Engineer: The target is a Nitrososphaera viennensis protein containing a HicB-like antitoxin domain, and the sequence may cover just one domain of it. The binder is a 73-residue minibinder.

Target sequence: MALYNFTIKIEYEDGWYSVQCAELPGAVSQGKTLDEAMANIKEAIEGYIEAFPQEFQKVRSKVQVKNKVLEQKTVIEISSA

Starting binder: QNSFSNRKNRFVFRFPLKSGGLLQLEFDAKNYSPEEIVKEILREYKKHEPNASEEEIKRAEKYAKRQVYKFFQ

The predicted pose of the binder on its target:
């Protein structure tokens, strides 16, 4: 299991959100709400990686979450200040 | 048209080329059925990727269908 952090470009025009993965620019989607557009681009990225795995390999090291220390910090709740 | 322009009557589909870069296809969606668009996407994919395996073609087709049907929903 590995985690990947993709950058999403977001545009809003004429009542629609348009979204694109910056690292996989062929992956695009849209939605009437931002939540819908973000769910749709996640699906598009998953499908794109499945269809074109070589494109993902080209950017894998750039987008992979590599530091277990950072992941542990995310799971450990911040004590009250 | 660099705003991801996948809206209303304009459907844009992109696929990567093994040689590098993207091939972009644009369709006037009111003139084509979803099935016609998928067929044309696959025709262009096979033309530009003549060495694609049967599995690569199936995966590209699956992705194309998902994108087209989401646009036409």

Where does the binder sit?

Analyst: It spans the target's strands around Trp16, Ser18 and Gln30, a loop at Pro25 and Gly26, and a mostly helical stretch from Asn40 to Glu55. However plausible, all structures and binding effects here are computed, not measured.

Engineer: The first trial is Arg66Gln, in the binder's second helix, where the arginine forms a salt bridge with target Glu50. True or false: this edit would cost some binding.

Analyst: False; predicted binding improves greatly, and the edit is carried forward. Gln66 rests against target Glu43 and hydrogen-bonds to its backbone, while binder Arg14 loses a hydrogen bond to the backbone of target Pro25. A shorter, neutral amide may fit against the target helix better than a long, charged side chain.

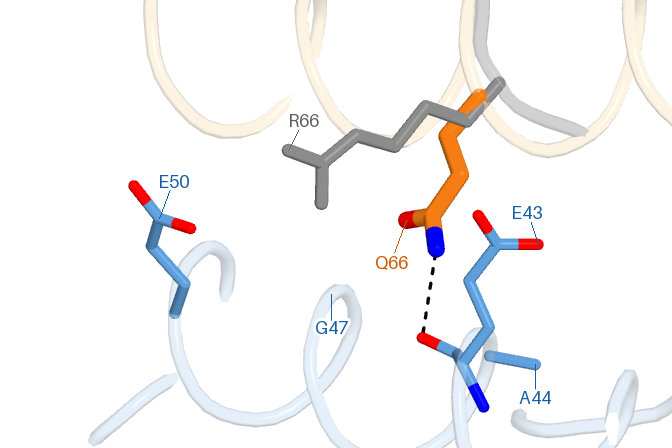
Arg66Gln near target Glu43 and Glu50, with the old side chain gray, the new one orange and target residues blue. Here and below, any dashes link polar atoms that lie close in one sampled model; a bond that most other predictions lack is treated as absent in the text.

Engineer: Next door, binder Gln67 only grazes target Val28 and Ala44. Estimate whether Gln67Phe improves, impairs or maintains binding.

Analyst: It likely impairs binding severely, so Gln67 stays. The variant has no reliably modelled position on the target. Perhaps the space is too tight for a rigid ring, or it needs a polar group.

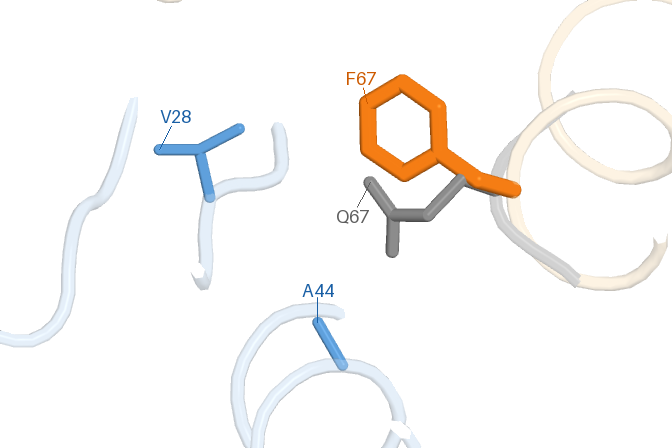
Gln67Phe beside target Val28 and Ala44.

Engineer: Binder Phe4, in the N-terminal loop, lies against target Glu11, Ser18, Val19 and Gln20. Binder Tyr63, in the second helix, contacts target Gly47, Tyr48, Ala51 and Phe52 and hydrogen-bonds to the backbone of Gly26. How does Phe4Glu+Tyr63Ser change affinity?

Analyst: It probably lowers it sharply, and neither edit is kept. No dependable bound arrangement emerges. Serine is presumably too short to link the target's helix and loop as tyrosine does, but the paired edits prevent blaming either alone.

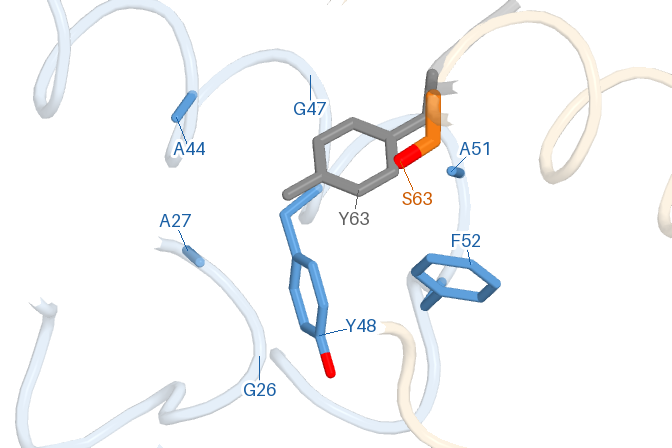
Tyr63Ser laid onto the earlier design's pose, with target Gly26, Gly47, Tyr48, Ala51 and Phe52.

Engineer: At the binder's tip, Gln1 has no lasting target contact and Ser3 just brushes target Glu11. With Gln1Asn+Ser3Tyr, would binding get stronger?

Analyst: No, it is predicted to stay about the same, and the pair is dropped. Neither new residue settles on the target, and binder Lys62 loses its packing against target Glu50. The tip may be too mobile to make use of an added ring.

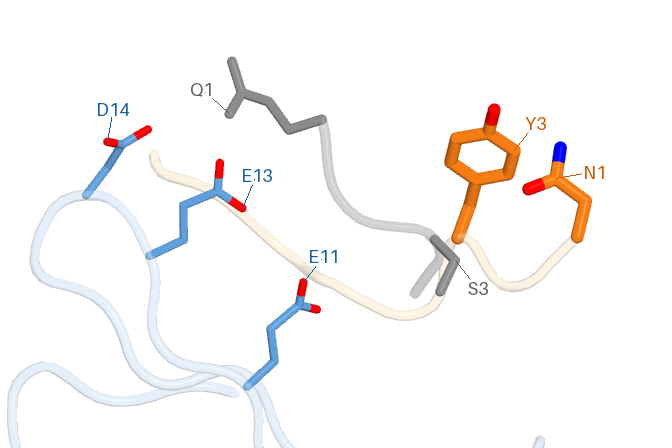
Gln1Asn+Ser3Tyr with target Glu11, Glu13 and Asp14.

Engineer: Leu22, in the binder's second strand, sits against target Pro25 and Gly26. Does Leu22Arg outperform the best design so far?

Analyst: No, it is predicted to underperform, so leucine remains. Arg22 touches Pro25 but no longer Gly26. Binder Gln67 gains a hydrogen bond to the backbone of target Val28, while binder Asn6 loses its bond to target Gln30. A branched, nonpolar side chain probably covers this uncharged loop better.

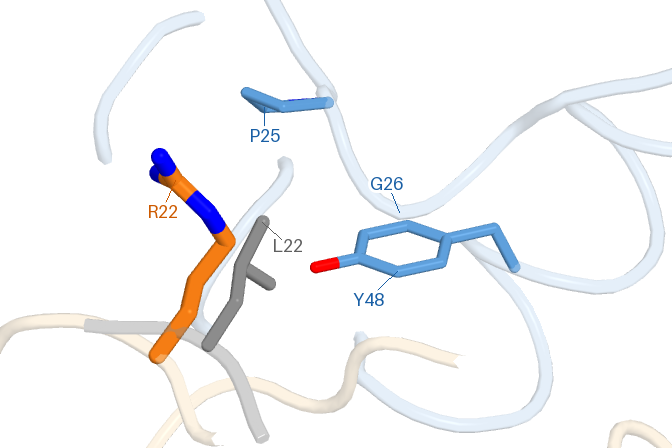
Leu22Arg near target Pro25, Gly26 and Tyr48.

Engineer: Phe4Trp+Lys8Pro changes the binder's N-terminal loop, where Phe4 lies on the target's strands and Lys8 makes no stable contact. Compared with the best design so far, has binding improved?

Analyst: Yes, modelled binding has improved, and both edits are carried forward. Trp4 covers target Glu11, Ser18, Val19 and Gln20, as phenylalanine does, and Pro8 meets target Trp16. Binder Arg7 adds a hydrogen bond to target Ser18, and binder Phe71 reaches target Gln30. Proline may stiffen the loop and the larger ring may offer more surface, though this trial cannot separate them.

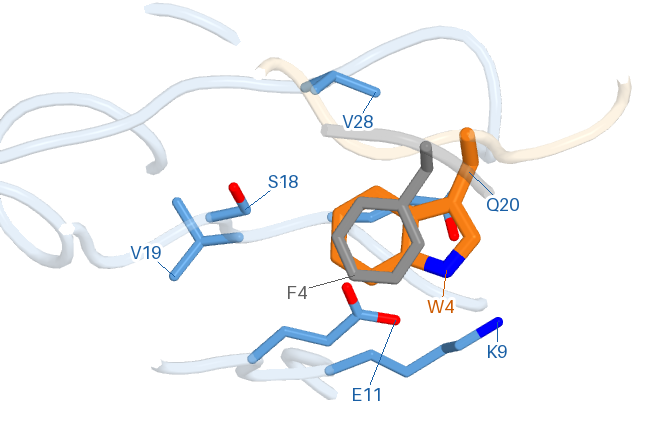
Phe4Trp with target Lys9, Glu11, Ser18, Val19, Gln20 and Val28.

Engineer: Glu44, in the binder's first helix, has no persistent contact with the target. True or false: Glu44Ile would cost some binding.

Analyst: True, predicted binding falls, and Glu44 stays. Ile44 does not engage the target either. Binder Arg7 loses its salt bridge to target Glu11 and its hydrogen bond to Ser18, while binder Lys62 and Tyr63 gain packing against target Glu50 and Ala44, respectively. These indirect shifts do not clearly explain the loss.

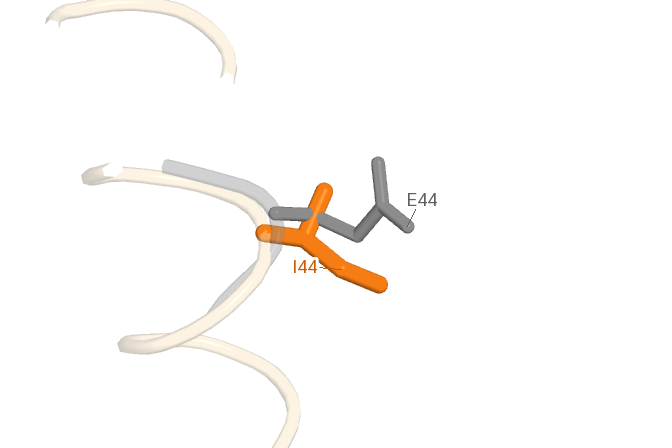
Glu44Ile, with no target residue close enough to draw.

Engineer: Arg59, in the binder's second helix, leans on target Ala51. Estimate whether Arg59Tyr improves, impairs or maintains binding.

Analyst: It likely impairs binding heavily and is discarded. The variant cannot be placed on the target with confidence. Arginine's charge may matter near the target's acidic Glu50 and Glu55, although it shows no salt bridge to either.

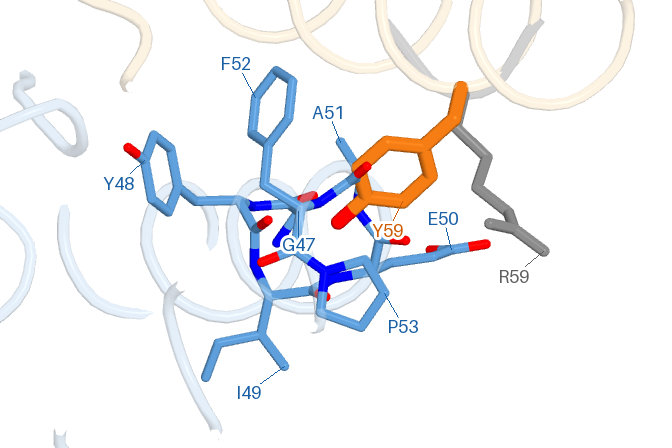
Arg59Tyr laid onto the earlier design's pose, with target Glu50, Ala51, Phe52 and Pro53.

Engineer: Back in the binder's loop, Pro8 rests on target Trp16. How does Pro8Leu change affinity?

Analyst: It probably lowers it, so proline is retained. Leu8 still touches Trp16, but binder Trp4 and Ser5 lose their contacts with target Glu11, and the backbone of binder Asn6 loses its hydrogen bond to target Ser18. This suggests that proline, whose ring restricts the backbone, holds its neighbours in place as well as supplying nonpolar surface.

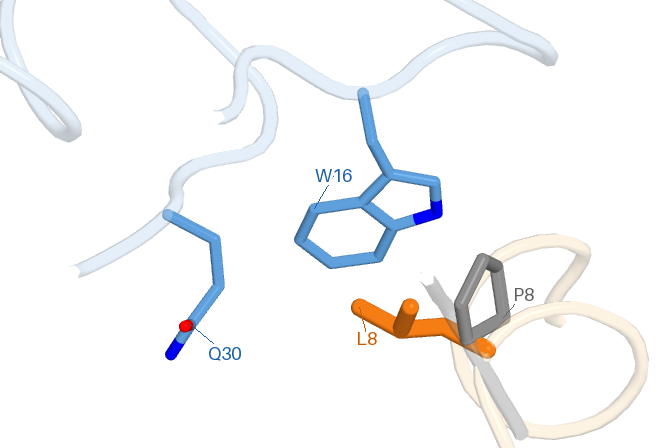
Pro8Leu beside target Trp16 and Gln30.

Engineer: In the same loop, binder Asn6 makes backbone hydrogen bonds with target Trp16 and Ser18 and also bonds to Gln30. If the binder carried Asn6Leu, would binding get stronger?

Analyst: No, it is expected to stay about the same, and the edit is not adopted. Leu6 has no steady hold on the target, binder Trp4 leaves target Glu11, and binder Arg7 loses its bonds to target Glu11 and Ser18. These loop contacts may add little net strength, perhaps because exposed polar groups bond just as readily to water.

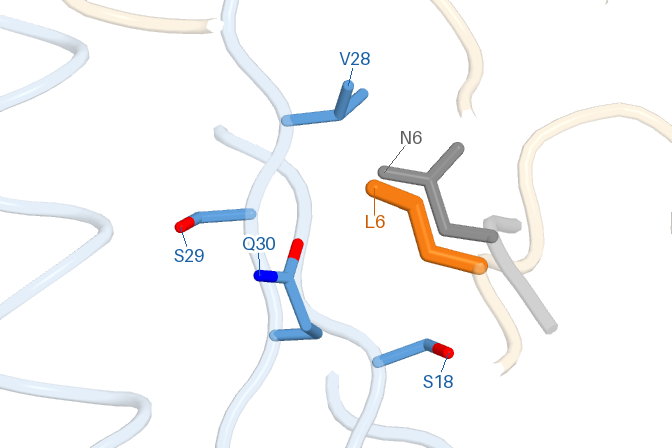
Asn6Leu with target Ser18, Val28, Ser29 and Gln30.

Engineer: Now take Gln1Asn alone, at the binder's tip, where glutamine has no regular partner on the target. Does it outperform the best design so far?

Analyst: No, they are predicted to perform alike, and Gln1 remains. Asn1 is equally unengaged, so shortening this amide probably changes nothing at the interface.

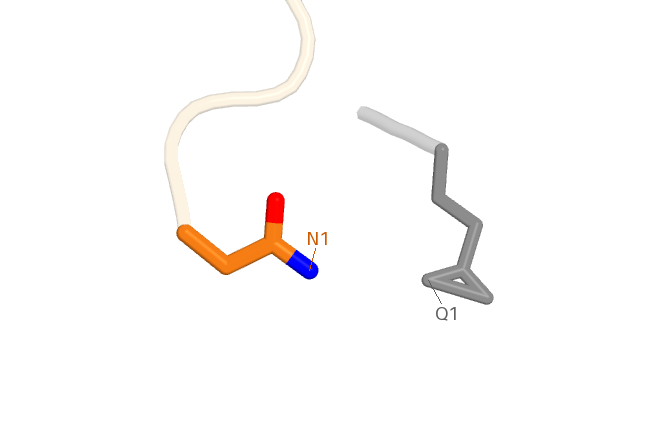
Gln1Asn with the old binder laid onto the new pose and no target residue near enough to draw.

Engineer: Trp4, in the binder's loop, covers target Glu11, Ser18, Val19 and Gln20. Compared with the best design so far, does Trp4Lys have improved binding?

Analyst: No, computed binding is on a par, and tryptophan stays. Lys4 makes no lasting contact, and binder Ser5 and Asn6 lose hydrogen bonds to target Glu11, Ser18 and Gln30. Meanwhile binder Arg14 meets target Val28 and binder Tyr63 meets target Ala44, which may compensate.

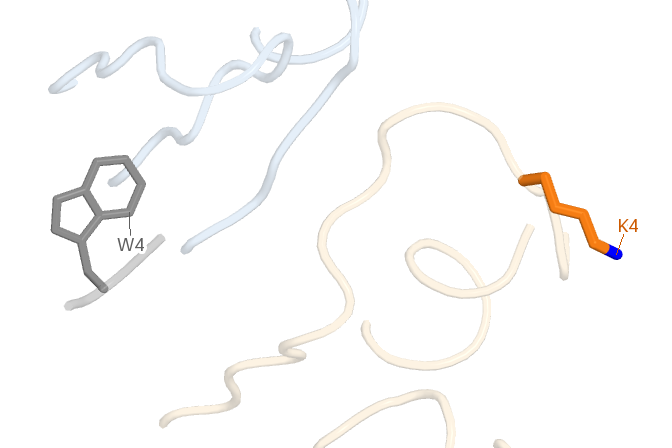
Trp4Lys with the old binder laid onto the new pose and no target residue within drawing range.

Engineer: Trp4Thr replaces that same ring on the target's strands with a small, branched, polar side chain. True or false: it would cost some binding.

Analyst: False; predicted binding is retained, though without a gain the edit is left out. Thr4 does not settle on the target, and the surrounding contacts shift just as with lysine. That points to removal of the ring as the cause of the shifts.

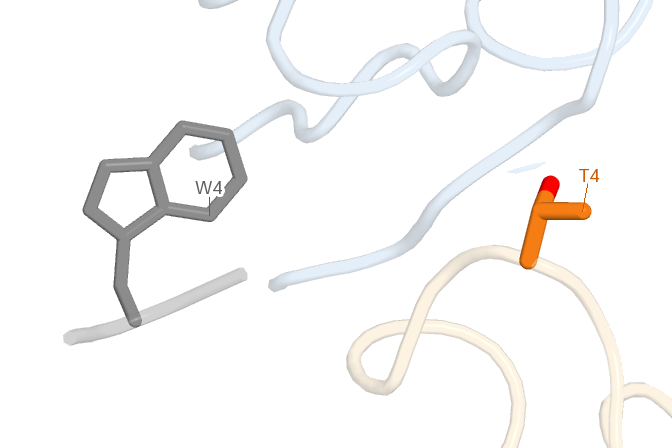
Trp4Thr with the old binder laid onto the new pose and no target residue close enough to show.

Engineer: Trp4Asn puts a short amide in place of the ring on those strands. Estimate whether it improves, impairs or maintains binding.

Analyst: It likely maintains binding, and Trp4 again stays. Asn4 finds no stable partner, and the same contacts are lost and gained. Tryptophan therefore looks dispensable, which hints that proline matters more in Phe4Trp+Lys8Pro.

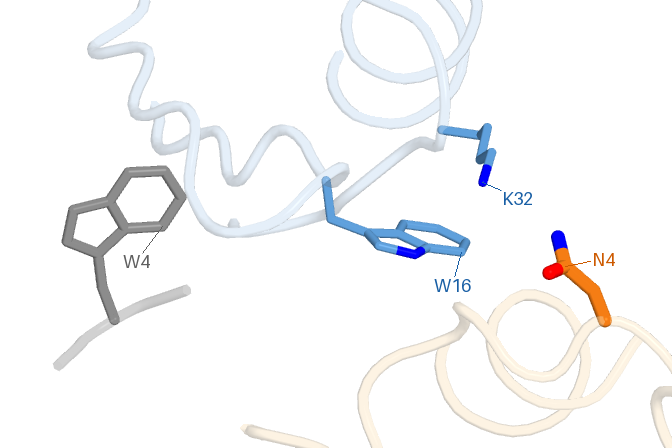
Trp4Asn with the old binder laid onto the new pose, showing target Trp16 and Lys32.

Engineer: Arg59Met returns to the binder's second helix, where arginine lies against target Ala51. How does it change affinity?

Analyst: It probably lowers it greatly, so Arg59 is kept. No trustworthy complex is predicted. Methionine is long and flexible but, like tyrosine, uncharged, so arginine's charged end may be what counts. The Ala51 contact alone does not explain so large a loss.

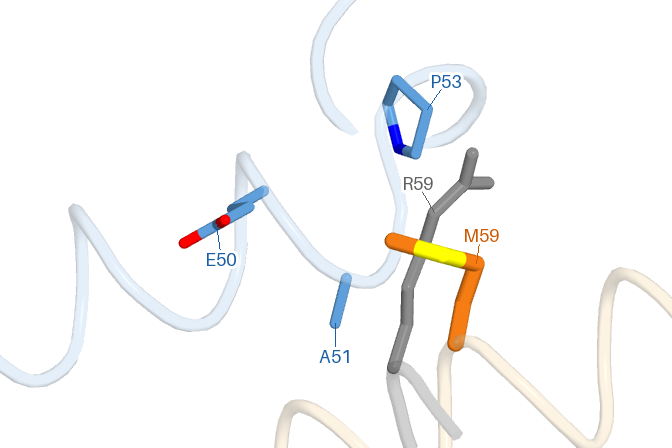
Arg59Met near target Glu50, Ala51 and Pro53.

Engineer: Arg7, in the binder's loop, forms salt bridges with target Glu11 and Glu13 and a hydrogen bond with Ser18. Binder Tyr63 links the backbone of target Gly26 to the patch around Tyr48 and Phe52. With Arg7Lys+Tyr63Leu, would binding get stronger?

Analyst: No, it is predicted to weaken drastically, and both edits are rejected. The binder's placement becomes too uncertain to describe contacts. Lysine preserves the charge, whereas leucine lacks both ring and hydroxyl, so losing Tyr63 is the likelier cause, though it is not isolated.

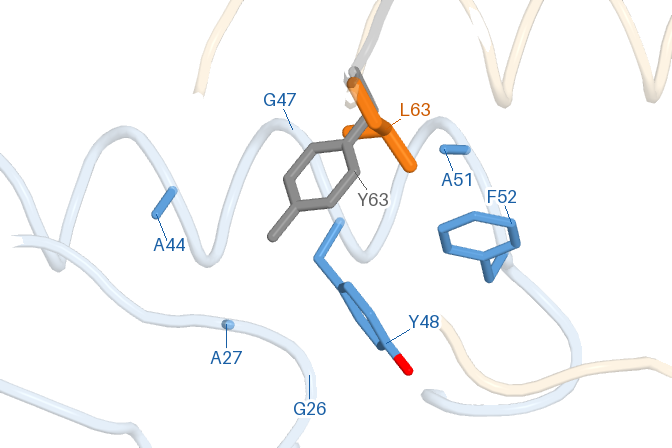
Tyr63Leu laid onto the earlier design's pose, with target Gly26, Gly47, Tyr48, Ala51 and Phe52.

Engineer: In the best design so far, Arg14 of the binder's first strand hydrogen-bonds to the backbone of target Pro25 and lies against Gly26. Does Arg14Ser outperform that design?

Analyst: Yes, it is predicted to outperform it, and the edit is carried forward. Ser14 only skims target Gly26 and Tyr48. Binder Trp4 gains a hydrogen bond to target Gln20 but leaves Glu11, binder Asn6 packs against target Gln30, and binder Arg7 loses its bond to target Ser18. A smaller residue may let the binder seat more comfortably, but the contacts do not settle the reason.

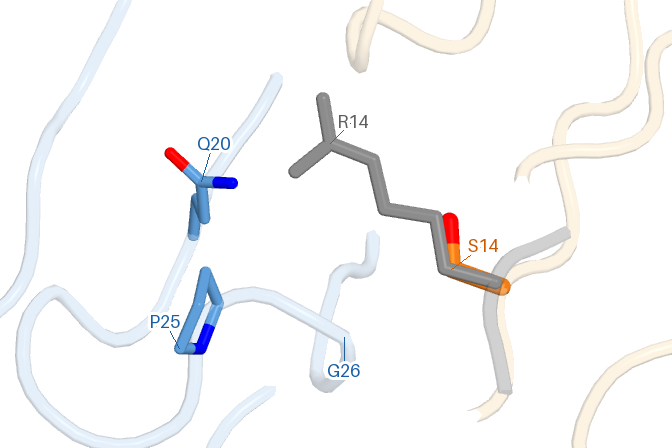
Arg14Ser near target Gln20, Pro25 and Gly26.

Engineer: Which design is best overall?

Analyst: The one carrying Phe4Trp+Lys8Pro+Arg14Ser+Arg66Gln. It is predicted to bind far better than the start, with a confidently modelled interface.

Final binder: QNSWSNRPNRFVFSFPLKSGGLLQLEFDAKNYSPEEIVKEILREYKKHEPNASEEEIKRAEKYAKQQVYKFFQ

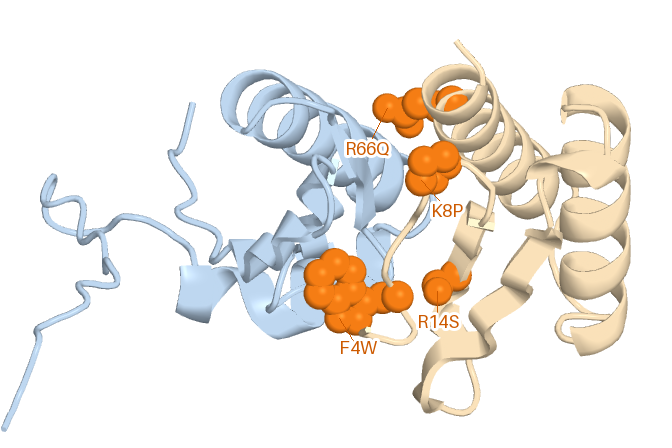
The whole final complex, with the target pale blue, the binder pale orange and side chains that differ from the start as orange spheres.

Engineer: What does this target want from a binder?

Analyst: The predictions favor an interface carried by the binder's second helix. They prefer arginine at 59 against target Ala51, and glutamines at 66 and 67, which bond to the backbone of target Glu43 and Val28. Tyrosine at 63 appears to suit the patch around target Tyr48 and Phe52, although that evidence comes from paired edits. Binder Lys62 and Lys70 pair with target Glu50 and Glu43, and binder Phe15 and Pro16 cover target Phe52, but no trial varies them.

Elsewhere on the binder, the predictions favor proline at 8 against target Trp16, a small serine at 14, and nonpolar leucine at 22 over target Pro25 and Gly26. Binder positions 1, 3, 4 and 6 look tolerant. The changes to avoid are uncharged replacements for Arg59, a bulky ring at 67, arginine at 22, leucine at 8, isoleucine at 44 and, probably, any loss of the tyrosine ring at 63.